# Side-chain choices in a minibinder for phosphoribosylanthranilate isomerase

The target was N-(5'-phosphoribosyl)anthranilate isomerase from Desulfovibrionaceae, an enzyme of tryptophan biosynthesis.

Target sequence: MLDKEIFIKVCGITSQHDADLCVEFDADFIGFIFHASSPRCVTVEQVRAIETPTLMRTGVFTDQSVDEVKRIMQHARLNLAQLHGDQDPEFCKALGRTRVMKVFWPSRYATRQELEADMERFAPYSRFYLFDAGSGGGGHGTEQDWSFLAGLRGIKTWFIAGGLGPHNLKQAIMGCNPCGLDLNSGVESAPGVKSAEKLKAVFDMVHGPLVP

Starting minibinder, 73 residues: MRSREELIEELEEEFDFMFDNPEVRKYLKKPENHPLYAYILSMYDKLFIYEPDSVSEEELEHLLEILRRVRRR

The predicted pose of the binder on its target:
Amino acid sequence: MLDKEIFIKVCGITSQHDADLCVEFDADFIGFIFHASSPRCVTVEQVRAIETPTLMRTGVFTDQSVDEVKRIMQHARLNLAQLHGDQDPEFCKALGRTRVMKVFWPSRYATRQELEADMERFAPYSRFYLFDAGSGGGGHGTEQDWSFLAGLRGIKTWFIAGGLGPHNLKQAIMGCNPCGLDLNSGVESAPGVKSAEKLKAVFDMVHGPLVP
Amino acid sequence: MRSREELIEELEEEFDFMFDNPEVRKYLKKPENHPLYAYILSMYDKLFIYEPDSVSEEELEHLLEILRRVRRR
């Protein structure tokens, strides 16, 4: 269990320079955001111009239709759709399971059983899950915040997100034992600009031993 | 001979294995395997997003053999 490697996804990429950092640091997934309310929003043309030879390319979508998502994925050469809106199981089915990273927000559920019931509705139509614990520091980086997700390992490959960075990463990993980490604002120097220092710190923590 | 649909189903299973196992990523990201990994990812795009009908059955069978060799690693 402690020797299992963890996937690393770096989301909110807006430049070739930051994509190059992700390749250099040996990330697994990279994310591009296609919703206008995000300060990290990119266009299809920007994403087409960004080279990522060893990374799984993920598009983050909220209110786009199935047809819009398919079109963007094709033109931006995306491998995955991170469905970060109110997309339902029929939306996921229409995209095809192998494309779908389905987002859940743990804070929206009163009980673990309610979360699990909702996950079951999506299970046949999703390849990955992503649990969004919030923004600006994640779920506050406490063991209680992460314990809600404990014991989910082995159900499906899932990522934990929400302001993850050097200050809270260890608590997240030890608290819920995720299959992967989704890094965005917690590794930035400004919205849409990654910090090489923070990325290095996170990757060193993941690839090194985790101190109890 | 497997039908095209059967080949695609088998390929989905092999991609699932690759995506579920970080140790497979570690193997494919070794510098000597970068061309192989780039090929696998480009075929994933072609097959499932871009132009699925442009991938010949010979290419599908070749890709399946490659993924199975990677799995056995």
């Amino acid at each position: 269990m402690l020797d299992k490697e963890i996937f690393i996804k770096v989301c909110g990429i807006t430049s070739q320079h930051d994509a190059d950092l992700c390749v250099e640091f040996d990330a697994d997934f990279i994310g591009f955001i296609f919703h206008a309310s995000s300060p990290r929003c990119v266009t299809v043309e920007q994403v087409r111009a960004i080279e990522t030879p060893t990374l799984m390319r993920t598009g983050v979508f909220t209110d786009q239709s199935v047809d819009e998502v398919k079109r963007i994925m094709q033109h931006a050469r995306l491998n995955l759709a991170q469905l970060h809106g109110d997309q339902d199981p029929e939306f996921c089915k229409a995209l095809g399971r192998t494309r779908v990273m389905k987002v859940f927000w743990p804070s929206r559920y009163a009980t673990r059983q309610e979360l699990e019931a909702d996950m079951e509705r999506f299970a046949p139509y999703s390849r990955f899950y992503l649990f969004d614990a919030g923004s600006g520091g994640g779920g506050h980086g406490t063991e209680q915040d992460w314990s809600f997700l404990a014991g989910l390992r082995g159900i499906k490959t899932w990522f934990i997100a929400g302001g993850l960075g050097p200050h809270n990463l260890k608590q997240a990993i030890m608290g819920c034992n995720p299959c992967g980490l989704d890094l965005n604002s917690g590794v930035e120097s400004a919205p849409g600009v990654k910090s090489a220092e923070k990325l290095k710190a996170v990757f060193d923590m993941v690839h090194g031993p985790l101190v109890p | 001979m497997r039908s095209r649909e059967e080949l695609i189903e088998e390929l989905e299973e092999e991609f699932d294995f690759m995506f579920d196992n970080p140790e497979v990523r570690k193997y494919l990201k070794k510098p000597e395997n970068h061309p192989l990994y780039a090929y696998i990812l480009s075929m994933y795009d072609k097959l499932f997003i871009y132009e699925p009908d442009s991938v010949s059955e010979e290419e599908l069978e070749h890709l399946l053999e490659i993924l199975r060799r990677v799995r056995r690693r």

The site on the target combined nonpolar strand residues (Phe7, Phe29, Met56 and Phe128) with loops carrying acidic groups (Glu5, Asp26 and Asp28) and basic ones (Arg97, Arg99 and Arg127). The binder's first helix faced Arg97, Arg127 and Phe128 of the target, its second faced Phe7 and the acidic loops, and its third reached Thr54, Asn79 and Arg99.

Each trial introduced mutations into the best binder so far, called the parent. All structures and binding effects came from computation rather than measurement.

## Helix 1 and its neighbors

Trial 1 changed Asp16 to Ser, Phe19 to Pro and His34 to Met, which lowered predicted affinity. In the parent, Asp16 formed salt bridges with target Arg97 and Arg127, Phe19 lay against target Met56 and Phe128, and His34 met target Thr54. The mutant could not be placed reliably on the target. Lost charge pairing and a proline within a helix were plausible causes, but could not be separated. The parent was kept.

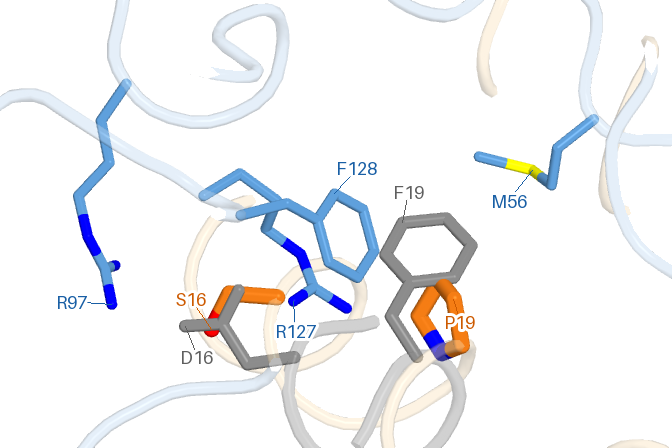
Phe19 to Pro and Asp16 to Ser near target Met56, Arg97, Arg127 and Phe128, with old side chains gray, new ones orange and target residues blue. In every panel, a dashed line is a polar contact in that particular model; the text counts only contacts that most of the models share.

In trial 2, Phe19 to Ser, Asp20 to Leu and Ile49 to Tyr were flagged for a predicted affinity loss. The set replaced the ring at position 19, an aspartate bonded to target Arg127 and Thr157, and an isoleucine touching target Met73 and Arg99. Again no dependable bound structure emerged, and no single mutation could be blamed. The starting design remained the parent.

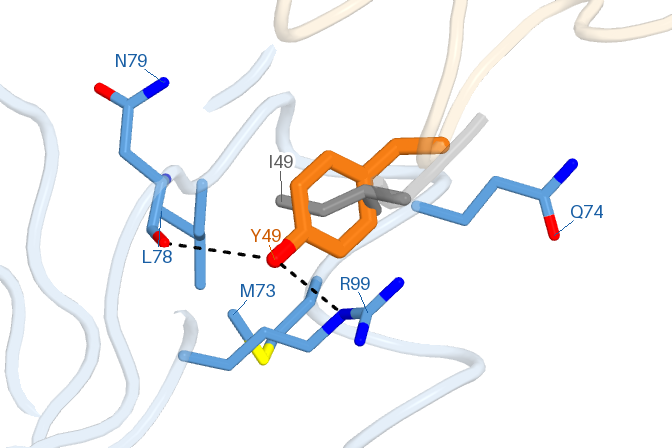
Ile49 to Tyr near target Met73, Gln74, Asn79 and Arg99.

## Helices 2 and 3 along the target's loops

The computed effect of Pro22 to Leu on binding, in trial 3, was neutral. Leucine kept proline's contacts with target Glu5 and Phe7 and added Ile6, while binder Arg25 lost its packing against target Asp28. The gain and loss may have offset each other, and proline was retained.

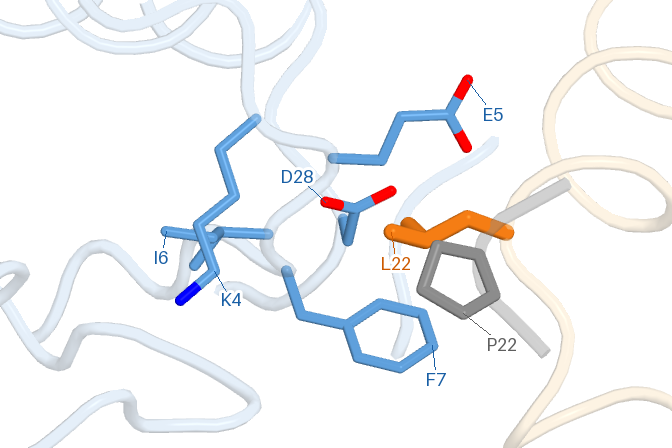
Pro22 to Leu near target Glu5, Ile6, Phe7 and Asp28.

Trial 4 changed Asp45 to Ala, which raised predicted affinity greatly. Aspartate had made a hydrogen bond to target Asn79, whereas alanine only grazed Leu78 and Asn79. However, binder Leu41, one helical turn away, gained packing against target Leu55 and a backbone hydrogen bond with Asn79. The smaller side chain may have let helix 3 settle differently. This design became the parent.

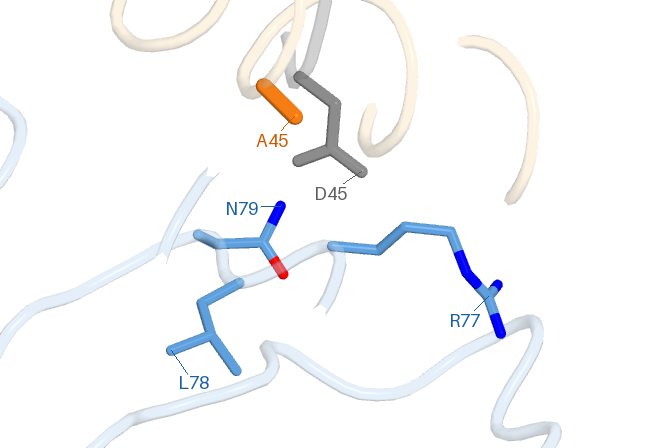
Asp45 to Ala near target Arg77, Leu78 and Asn79.

In trial 5, Arg25 to Leu, Lys29 to Arg and Ala45 back to Asp were flagged for a predicted affinity gain. Leu25 gave up a salt bridge to target Asp28 but lay against target Phe29 as well as Phe7, a suitable setting for a nonpolar side chain. Arg29 preserved lysine's salt bridges to target Asp26 and Asp28 and also reached Thr54. Asp45 recovered its hydrogen bond to target Asn79, while binder Leu41 lost contact with target Thr54 and Leu55.

All three mutations were carried forward. The new parent differed from the start only at positions 25 and 29, so that pair accounted for its advantage over the starting design. Whether restoring Asp45 helped or hurt remained unknown.

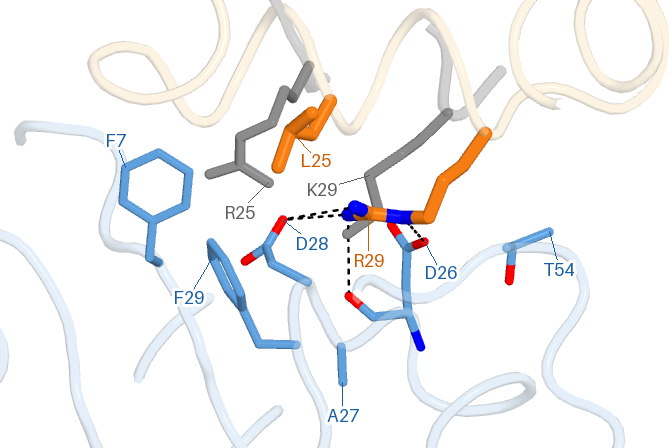
Lys29 to Arg and Arg25 to Leu near target Phe7, Asp26, Asp28, Phe29 and Thr54.

In trial 6, the predicted effect of Ile49 to Phe was neutral. The ring kept contact with target Arg99 and exchanged Asn79 for Lys70 and Met73. Binder Asp45 gained a salt bridge to target Arg99, but binder Phe48 lost its backbone hydrogen bond to that residue. The larger side chain seemed merely to redistribute contacts, and it was not adopted.

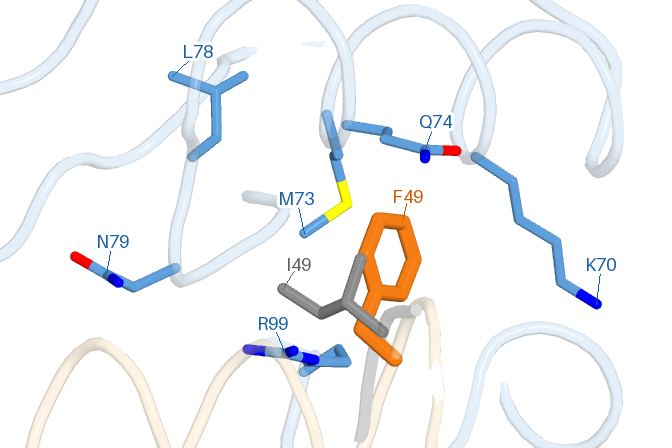
Ile49 to Phe near target Lys70, Met73, Asn79 and Arg99.

## Around target Arg127 and the nonpolar strands

Trial 7 changed Asp16 to Leu, which lowered predicted affinity sharply. Leucine retained the packing and backbone hydrogen bond with target Arg127, but could not replace the salt bridges to Arg97 and Arg127. Since the two side chains are broadly similar in shape, the comparison suggested that the negative charge mattered. Asp16 stayed.

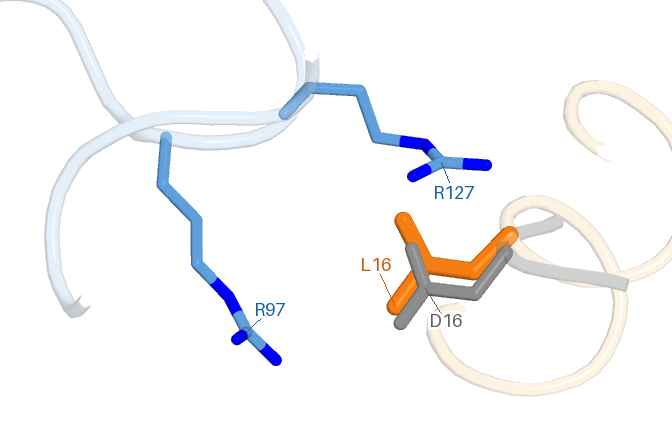
Asp16 to Leu near target Arg97 and Arg127.

In trial 8, Pro22 to Met was flagged for a large predicted affinity loss and was discarded. Methionine touched the same target residues as proline: Glu5, Ile6 and Phe7. Farther along the helix, Leu25 lost target Phe29, and Arg29 lost its hydrogen bond to the backbone of target Asp26. Leucine had been tolerated here in an earlier parent, so disturbed neighboring contacts were a likelier explanation than a strict need for proline.

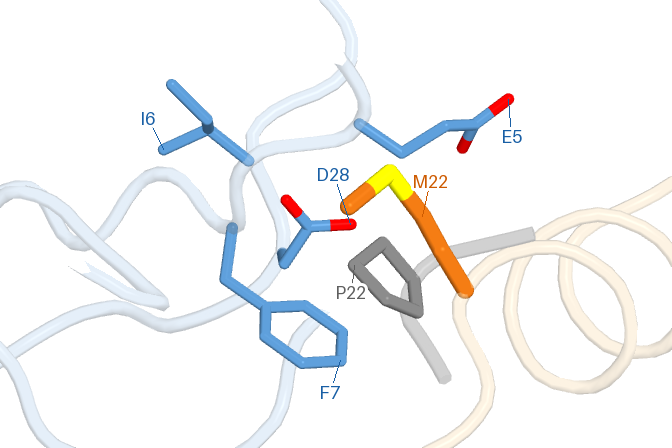
Pro22 to Met near target Glu5, Ile6, Phe7 and Asp28.

The computed effect of Phe19 to Leu, in trial 9, was positive. Phenylalanine had touched target Met56, Arg127 and Phe128, and leucine kept the two nonpolar partners. A smaller hydrophobic group may have fitted this surface more comfortably, although no new contact explained the gain. Leu19 entered the parent.

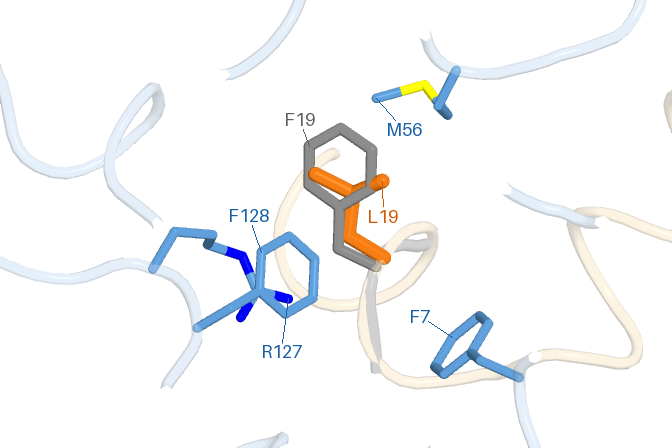
Phe19 to Leu near target Phe7, Met56, Arg127 and Phe128.

Trial 10 changed Asp20 to Phe, which greatly lowered predicted affinity. Aspartate had supplied a salt bridge to target Arg127 and a hydrogen bond to Thr157, neither of which a phenyl ring could reproduce. The mutant had no reliable modelled placement, so lost polar bonds and added bulk were only possible causes. The parent was unchanged.

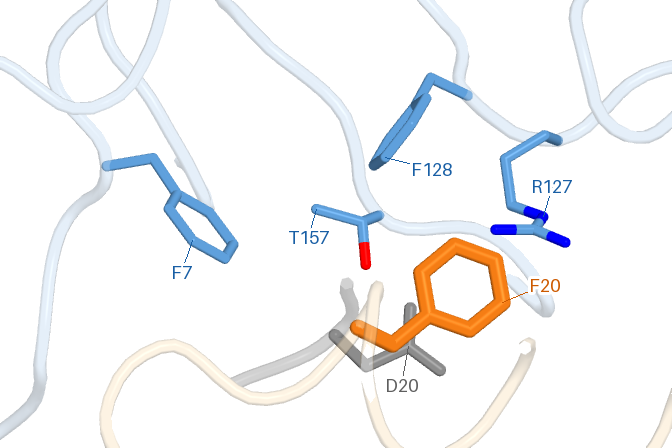
Asp20 to Phe near target Phe7, Arg127, Phe128 and Thr157.

In trial 11, Asp20 to Glu was flagged for a predicted drop in affinity. Glutamate kept the charge but lost both polar bonds, only brushing target Phe7, Arg127 and Thr157. A new salt bridge from binder Lys26 to target Glu5 did not compensate. One extra methylene group apparently put the carboxylate out of position, and Asp20 was retained.

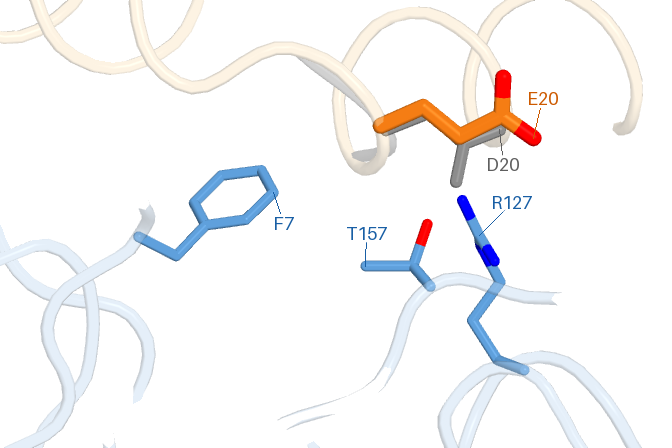
Asp20 to Glu near target Phe7, Arg127 and Thr157.

The predicted effect of Leu41 to Phe, in trial 12, was negative. Both side chains rested on target Met56. Binder Tyr37 gained a hydrogen bond to the backbone of target Thr54, but binder Leu25 lost contact with target Phe29. The ring may have disturbed nearby packing without finding another partner of its own. Leu41 stayed.

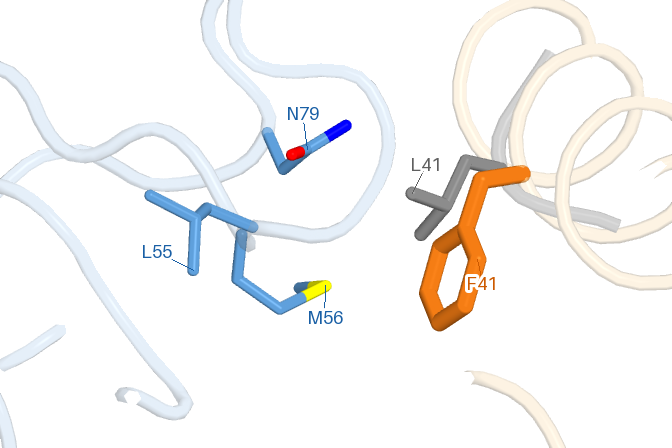
Leu41 to Phe near target Leu55, Met56 and Asn79.

## Charged loops and the edges of the site

Trial 13 changed Glu23 to His, which left predicted affinity about the same. Glutamate had scarcely touched target Glu5, whereas histidine lay against it and made a backbone hydrogen bond. Neither these contacts nor the removal of a like charge brought a clear benefit, so the parent was kept.

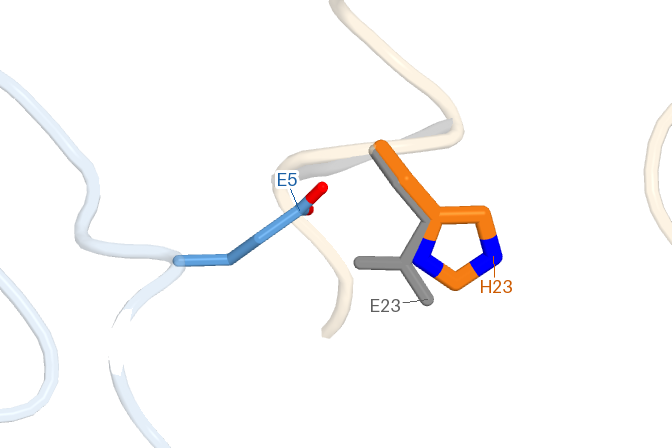
Glu23 to His near target Glu5.

In trial 14, Ile49 to Gly was flagged for a predicted affinity gain. Isoleucine had rested against target Met73 and Arg99, while glycine made only a glancing contact with Arg99. The contacts did not explain the improvement. Together with the neutral phenylalanine result, it suggested that side-chain packing here was dispensable. Gly49 was carried forward.

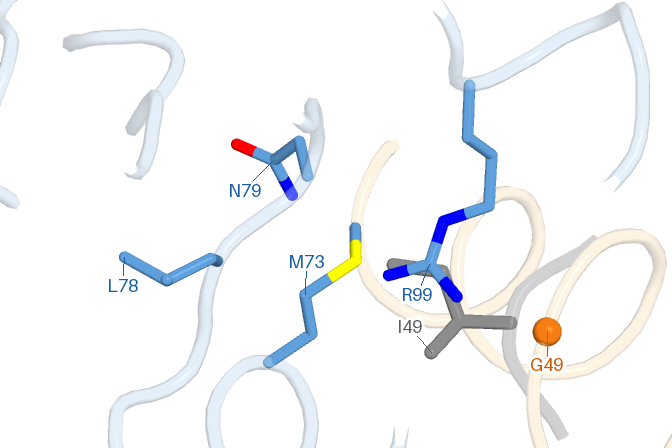
Ile49 to Gly near target Met73, Leu78, Asn79 and Arg99.

Trial 15 repeated Asp16 to Leu in the updated parent, and the computed effect on binding was negative. The salt bridges to target Arg97 and Arg127 disappeared again, although binder Lys26 gained one with target Glu5. The penalty was smaller than before, but its recurrence supported a preference for negative charge here. Asp16 was kept.

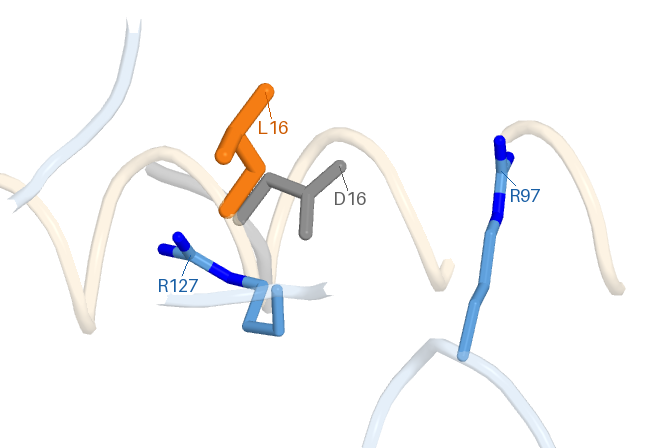
Asp16 to Leu beside target Arg97 and Arg127.

Trial 16 changed Tyr50 to Glu, which left predicted affinity essentially unchanged. Tyrosine had leaned on target Gln74, whereas glutamate only skimmed Gln74 and Arg99 and formed no salt bridge. The ring's contact probably contributed little, and an acid merely near an arginine offered no advantage. The parent stood.

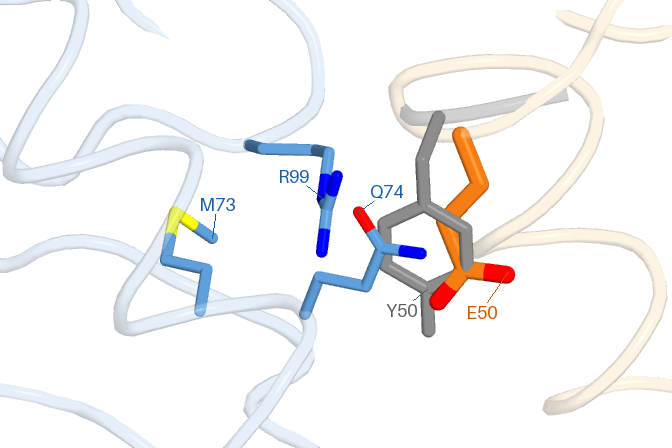
Tyr50 to Glu near target Met73, Gln74 and Arg99.

## Across the face around target Met56

In trial 17, Leu19 to Trp, Leu41 to Val and Tyr44 to Thr were flagged for a large predicted affinity loss. Trp19 kept target Met56 and Phe128 and traded Arg127 for Phe29, while Val41 hardly reached target Met56. Tyr44 had touched target Met56, Asn79, Thr98 and Arg99 and hydrogen-bonded to the Thr98 backbone, but threonine made no lasting contact. Adding bulk to one helix while trimming another may have spoiled the fit, though the individual effects were unresolved. None was adopted.

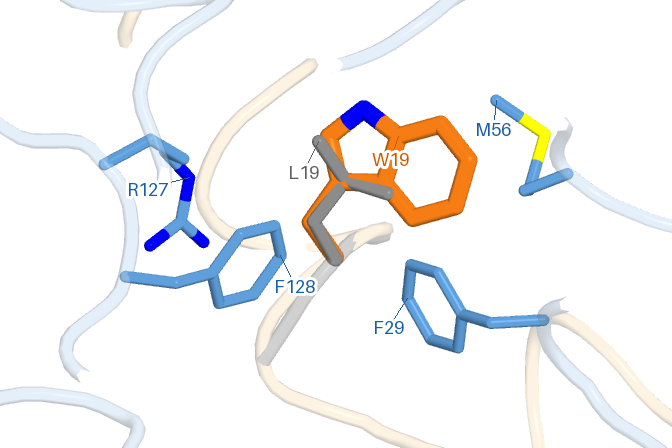
Leu19 to Trp near target Phe29, Met56, Arg127 and Phe128.

In trial 18, the predicted effect of Glu12 to Thr, Leu19 to Asp and Arg29 to Lys was strongly negative. The binder shifted on the target, and its positions 12 and 16 both lost their salt bridges to target Arg97. Asp19 paired with target Arg127 but left Met56, while Lys29 moved from target Asp26 and Asp28 toward Met56 and Asn79. Binder Lys26 took over those two acids, but the new pairings apparently could not replace the old arrangement. No one mutation could be held responsible, and the parent was retained.

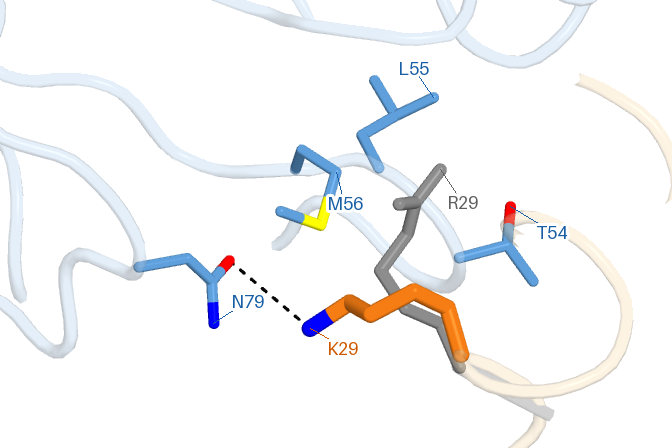
Arg29 to Lys near target Thr54, Leu55, Met56 and Asn79, with the old binder laid onto the new pose.

## The interface as a whole

The best design was the one from trial 14, which had a confidently modelled interface and was predicted to bind far better than the start. It carried Phe19 to Leu, Arg25 to Leu, Lys29 to Arg and Ile49 to Gly.

Final sequence: MRSREELIEELEEEFDFMLDNPEVLKYLRKPENHPLYAYILSMYDKLFGYEPDSVSEEELEHLLEILRRVRRR

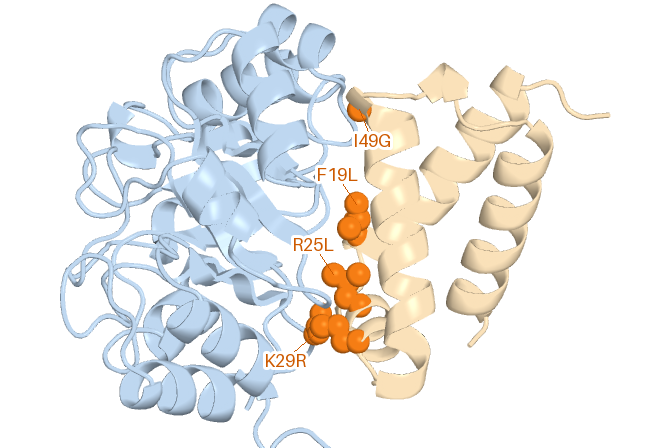
The final complex, with the target pale blue, the binder pale orange and the side chains that differ from the start shown as orange spheres.

On helix 1, the predictions favored acids facing the target's arginines: Asp16 bridging Arg97 and Arg127, and Asp20 bonding to Arg127 and Thr157. Binder Glu12 also paired with target Arg97, but was never tested alone. At position 19, leucine was preferred to phenylalanine against target Met56 and Phe128.

On helix 2, the favored pairing was nonpolar Leu25 against target Phe7 and Phe29 with basic Arg29 against target Asp26 and Asp28. On helix 3, Leu41 and Tyr44 covered target Met56, although the tyrosine's contribution was not isolated. Glycine was preferred at 49, and alanine at 45 helped greatly in the starting background, even though the best design held aspartate there. Positions 23 and 50 tolerated the replacements tried.

The predictions argued against removing the charge at binder positions 16 or 20, lengthening the acid at 20, or placing methionine at 22 or phenylalanine at 41. Overall, they favored moderately sized hydrophobic side chains over the target's strands, flanked by complementary charges of the length needed to meet its loops.